# Shaping an antibody against acyl carrier protein

The target was a bacterial acyl carrier protein, one of a family that ferries acyl chains between biosynthetic enzymes. Its site combined helices and loops, with exposed hydrophobic side chains set among acidic ones.

Target sequence: MEIEPKIRAYIAENLLFSDDGFTYSDEASFLQEGIVDSIGVMELVNFIEREFGLAVQDHELIPDNLDSVAQIAAYVRRKKAA

Starting antibody Fv: VH: DVQLQESGPSLVKPSQTLSLTCSVTGDSINSRFWSWIRKFPGNRLEYMGYVIGGMYTLYNPSLKSRISITRDTSKNQYYLDLNSVTTEDTATYYCANLAEDYWGQGTLVTVSA VL: DIVLTQSPATLSVTPGNSVSLSCRASQSIGKKVHWYQQKSHESPRLLIKYASQLQSGIPSRFRGRGRGTRFRLSINSVETEDFGMYFCQQSRGNDDTFGGGTKLEIK

Residues are numbered sequentially along each chain. All structures and binding effects were computed rather than measured.

At the start, the light chain faced target Phe17, Asp37, Ile39 and Glu43, while the heavy chain covered target Val41, Met42, Leu61 and Pro63 and paired with Asp58.

## Heavy-chain loops over the hydrophobic patch

The first mutant combined heavy-chain F33V and G54P with light-chain G30N, and was predicted to bind far more avidly than the starting design. Heavy-chain Val33 kept the phenylalanine's contacts with target Ser38 and Val41 but gave up Met42. Neither glycine had made steady contact, whereas heavy-chain Pro54 rested against target His59 and Ile62, and light-chain Asn30 hydrogen-bonded to the backbone of target Leu16. The wider footprint probably helped, though no replacement could be credited alone. All three were carried forward.

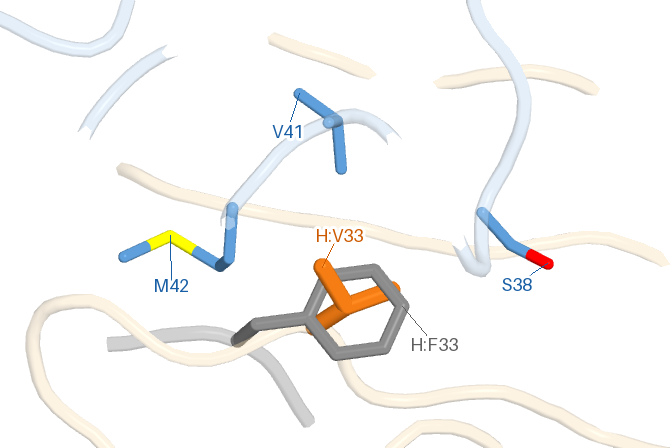
Heavy-chain F33V beside target Ser38, Val41 and Met42, with the old side chain gray, the new one orange and target residues blue. In every panel, a dashed line is a polar contact in that particular model; a bond that most other predictions lack is treated as absent in the text.

Heavy-chain V33T was modelled as an affinity-reducing change and was discarded. Threonine resembles valine in shape and still met target Ser38 and Val41, but its hydroxyl probably suited this partly nonpolar spot less well than a methyl group.

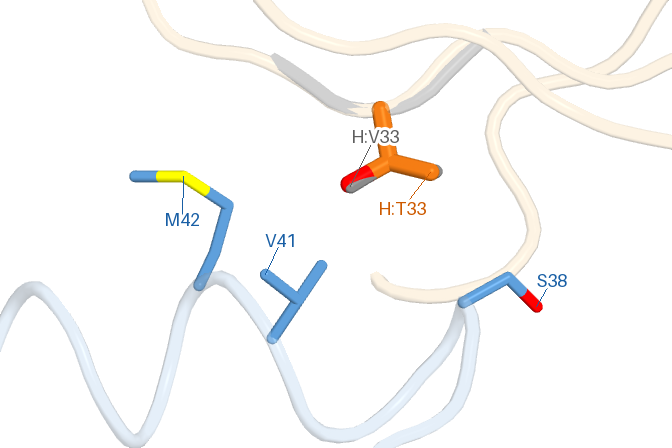
Heavy-chain V33T beside target Ser38, Val41 and Met42.

When heavy-chain Y56W with light-chain K32T and Y50D was set against the best design so far, its predicted binding was inferior. Heavy-chain Trp56 reached target Asp67 but lost Leu31 and Leu61. Light-chain Thr32 touched target Phe17, giving up the lysine's backbone hydrogen bonds and salt bridge to Asp37. Light-chain Asp50 lost the tyrosine's hydrogen bonds and brought a negative charge near target Glu43, a plausible source of repulsion. None was kept.

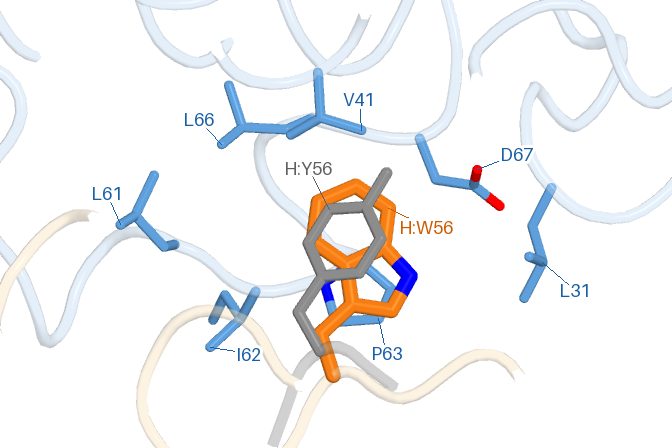
Heavy-chain Y56W among target Leu31, Ile62, Pro63, Leu66 and Asp67.

The heavy-chain L98Y mutant was expected to bind less avidly and was dropped. Leucine had only grazed target Ser38 and Ile39. Tyrosine settled against Ile39, but heavy-chain Ile52 lost target Met42 and Leu61, suggesting that the bulky ring disturbed packing elsewhere.

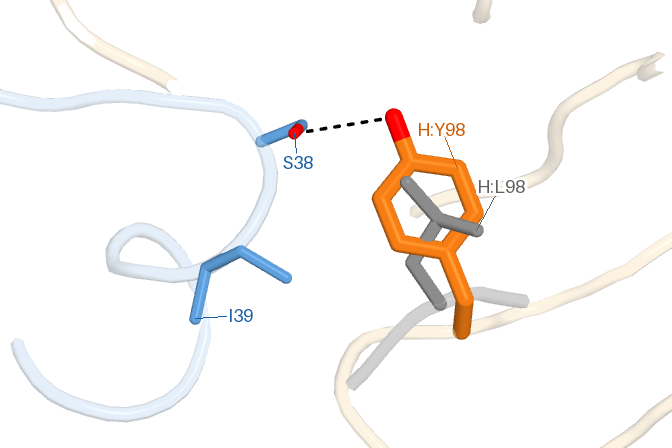
Heavy-chain L98Y beside target Ser38 and Ile39.

Heavy-chain M55T was computed to enhance affinity and was retained. Methionine had lain against target Ile62, while threonine merely brushed Leu61, Ile62 and Pro63. These lighter contacts did not explain the gain.

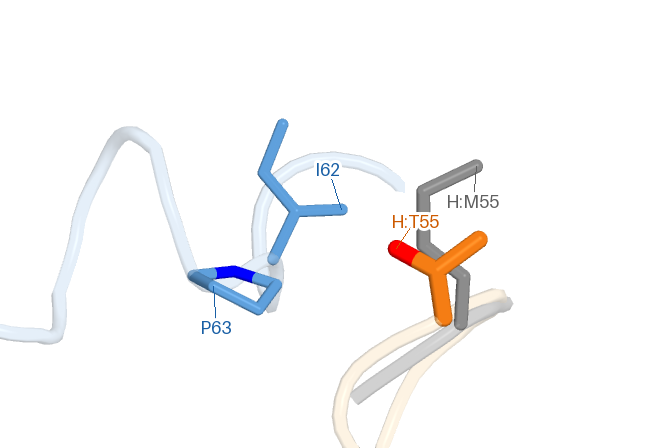
Heavy-chain M55T near target Ile62 and Pro63.

Against the best design so far, heavy-chain Y56N gave far inferior predicted binding and was rejected. Tyrosine had spanned target Leu31, Leu61, Ile62, Pro63 and Leu66, of which asparagine reached only Pro63. A small polar side chain apparently could not stand in for a ring covering this hydrophobic surface.

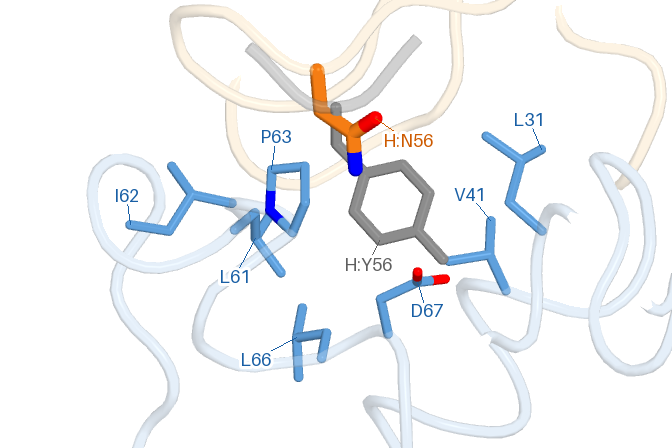
Heavy-chain Y56N among target Leu31, Leu61, Ile62, Pro63 and Leu66.

## The target's aspartates and their surroundings

The heavy-chain N30F mutant was predicted to bind less avidly and was set aside. Both side chains lay against target Asp58, so the ring found no new partner, and heavy-chain Ile52 lost target Val41. A large hydrophobic group may have been a poor neighbor for the carboxylate.

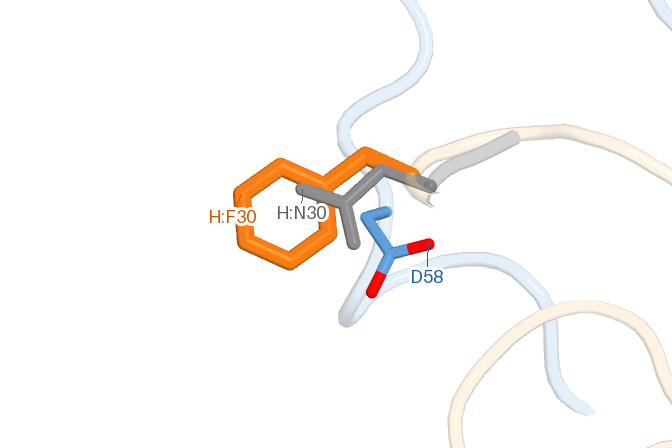
Heavy-chain N30F beside target Asp58.

Light-chain K32R was modelled as an affinity-enhancing change and was carried forward. Arginine preserved the lysine's salt bridge to target Asp37 and its hydrogen bonds to the backbone of Gly34 and Ile35. It also pressed against Asp37 and bonded to the backbone of target Leu15. Its broad guanidinium group donates hydrogen bonds in several directions, which probably suited this cluster of oxygens.

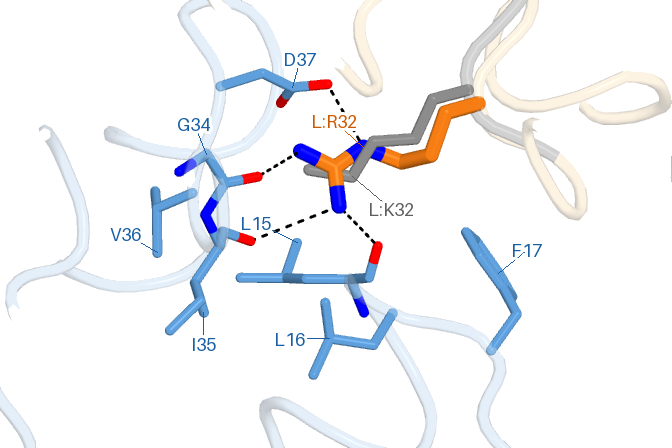
Light-chain K32R among target Leu15, Gly34, Ile35 and Asp37.

Heavy-chain S31L and Y56R with light-chain R92N gave computed binding far inferior to that of the best design so far. The binder shifted on the target. Heavy-chain Leu31 exchanged the serine's backbone bond to target Asp58 for contacts with Leu61, Ile62, Pro63 and Leu66, while heavy-chain Arg56 left that patch and held only target Leu31. Light-chain Asn92 lost a marginal contact with target Gly34. Removing the aromatic ring probably contributed, as Y56N had suggested. All three were discarded.

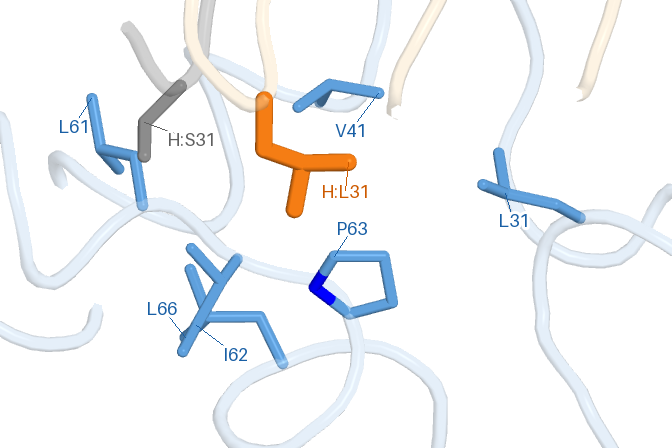
Heavy-chain S31L near target Leu61, Ile62, Pro63 and Leu66, with the old binder laid onto the new pose.

The mutant carrying heavy-chain N30Y and T55V with light-chain Y50K was expected to bind far less avidly and was not kept. Heavy-chain Tyr30 stayed against target Asp58, and heavy-chain Val55 met target Ile62. Light-chain Lys50 gained a salt bridge to target Glu43 and a bond to the Asn14 backbone, but surrendered the tyrosine's contacts with Asp37, Ile39 and Gly40. Either that loss or the bulk at heavy-chain position 30 could have outweighed the new charge pair.

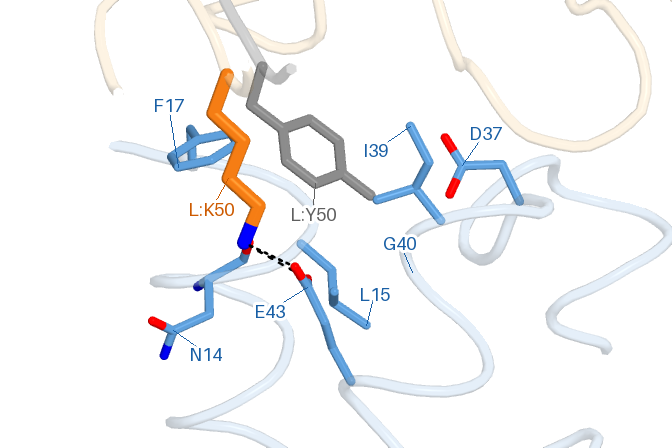
Light-chain Y50K among target Asn14, Phe17, Asp37, Ile39 and Glu43.

Together, heavy-chain N30A, I52L and L98I were predicted to enhance affinity, and all were adopted. In the heavy chain, Ala30 still touched target Asp58, Leu52 kept target Val41 and Leu61 while releasing Met42, and Ile98 skimmed target Ile39 instead of Ser38. Heavy-chain Val33 moved from target Val41 to Met42, and heavy-chain Tyr56 picked up Val41. The benefit seemed to come from shared repacking and could not be assigned to one replacement.

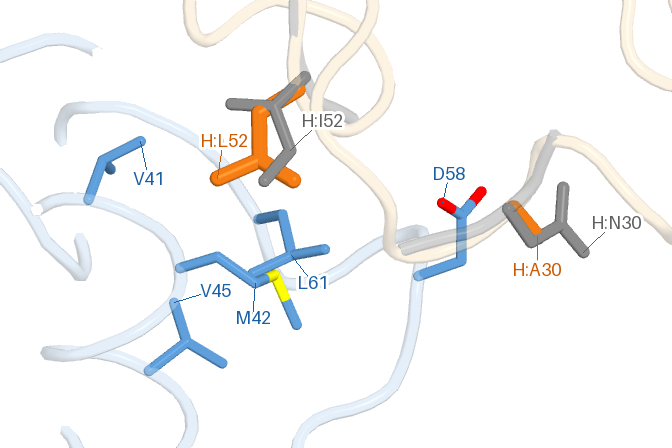
Heavy-chain I52L and N30A with target Val41, Met42, Asp58 and Leu61.

## Aromatic contacts and the interface rim

Heavy-chain S31G, Y56W and T57V gave predicted binding indistinguishable from that of the best design so far, and were not adopted. Heavy-chain Gly31 kept the backbone bond to target Asp58, and heavy-chain Val57, like threonine, scarcely reached target Leu31. Tryptophan preserved the tyrosine's contacts and added target Asp67. Either ring thus seemed acceptable, pointing to the light-chain replacements as the likelier burden in the earlier Y56W mutant.

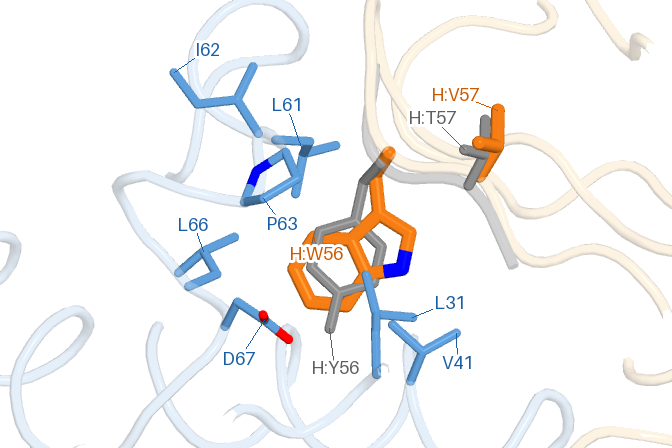
Heavy-chain Y56W and T57V with target Leu31, Val41, Pro63 and Asp67.

The mutant with heavy-chain R32A and V33L plus light-chain Y50F was expected to bind about as avidly as the best design so far, which stayed in place. Heavy-chain Ala32 lost only a faint contact with target Met42, and heavy-chain Leu33 added target Val41 to Met42. Light-chain Phe50 kept target Phe17 and Ile39 but lost the tyrosine's hydrogen bonds. Target Asp37 also lost its salt bridge to light-chain Arg32 while gaining a hydrogen bond from light-chain His34, so gains and losses may have cancelled.

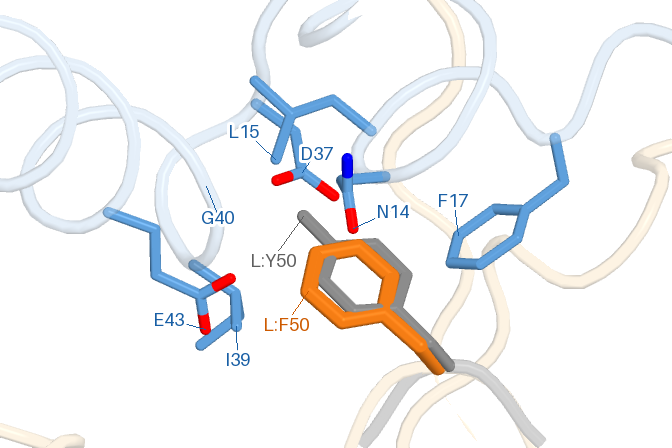
Light-chain Y50F among target Phe17, Asp37, Ile39 and Gly40.

Heavy-chain S31G alone was computed to be affinity-neutral and was left out. The hydrogen bond to target Asp58 came from the binder's backbone and persisted, presumably making the serine side chain dispensable.

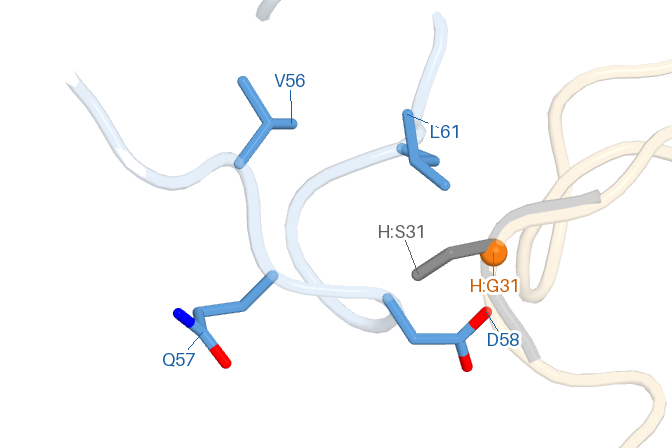
Heavy-chain S31G near target Val56, Gln57, Asp58 and Leu61.

Light-chain R92K was compared with the best design so far, and its modelled binding was indistinguishable. Both side chains only grazed target Gly34, consistent with a peripheral role. Arginine was retained.

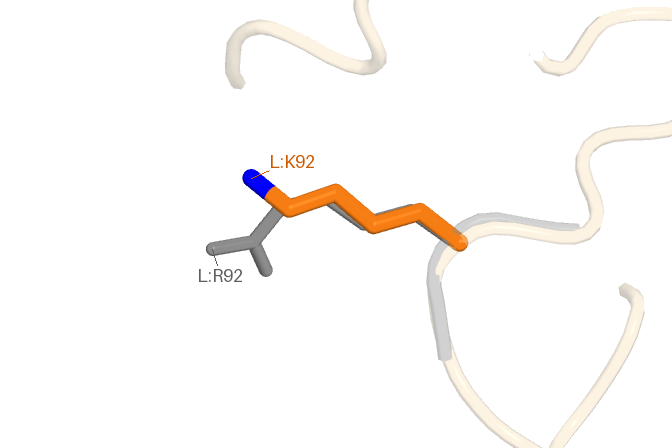
Light-chain R92K, with no target residue close enough to be drawn.

## The whole interface

The best design overall carried heavy-chain N30A, F33V, I52L, G54P, M55T and L98I, with light-chain G30N and K32R. It was predicted to bind far better than the start, through a confidently modelled interface.

Final sequence: VH: DVQLQESGPSLVKPSQTLSLTCSVTGDSIASRVWSWIRKFPGNRLEYMGYVLGPTYTLYNPSLKSRISITRDTSKNQYYLDLNSVTTEDTATYYCANIAEDYWGQGTLVTVSA VL: DIVLTQSPATLSVTPGNSVSLSCRASQSINKRVHWYQQKSHESPRLLIKYASQLQSGIPSRFRGRGRGTRFRLSINSVETEDFGMYFCQQSRGNDDTFGGGTKLEIK

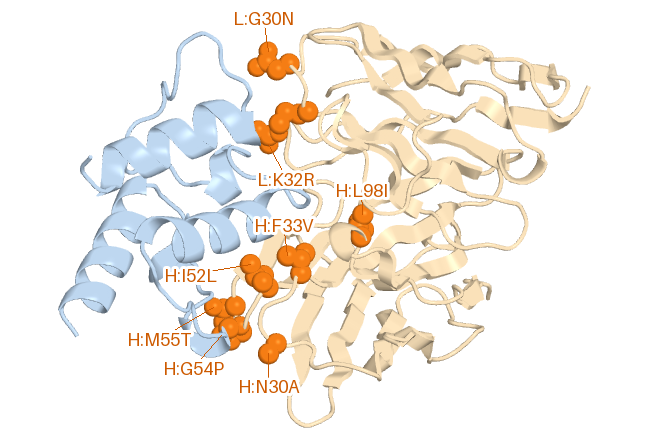
The final complex, with the target pale blue, the binder pale orange and side chains that differ from the start as orange spheres.

On the heavy chain, the predictions favored a large aromatic residue at position 56, covering target Leu31, Val41, Ile62, Pro63 and Leu66. Heavy-chain Val33, Leu52 and Pro54 extended the nonpolar contact, threonine was preferred to methionine at position 55, and Arg71 paired with target Asp58.

On the light chain, they favored arginine at position 32 for target Asp37 and the nearby backbone and, on the evidence of combined replacements, an aromatic ring at position 50 against target Phe17 and Ile39. Light-chain Lys49 and Arg67 supplied positive charges for target Glu43 and Asp19.

The predictions argued against bulky rings at heavy-chain positions 30 and 98, a polar side chain at heavy-chain 33 and a nonaromatic one at heavy-chain 56. Less certainly, they also disfavored a charge of either sign at light-chain position 50.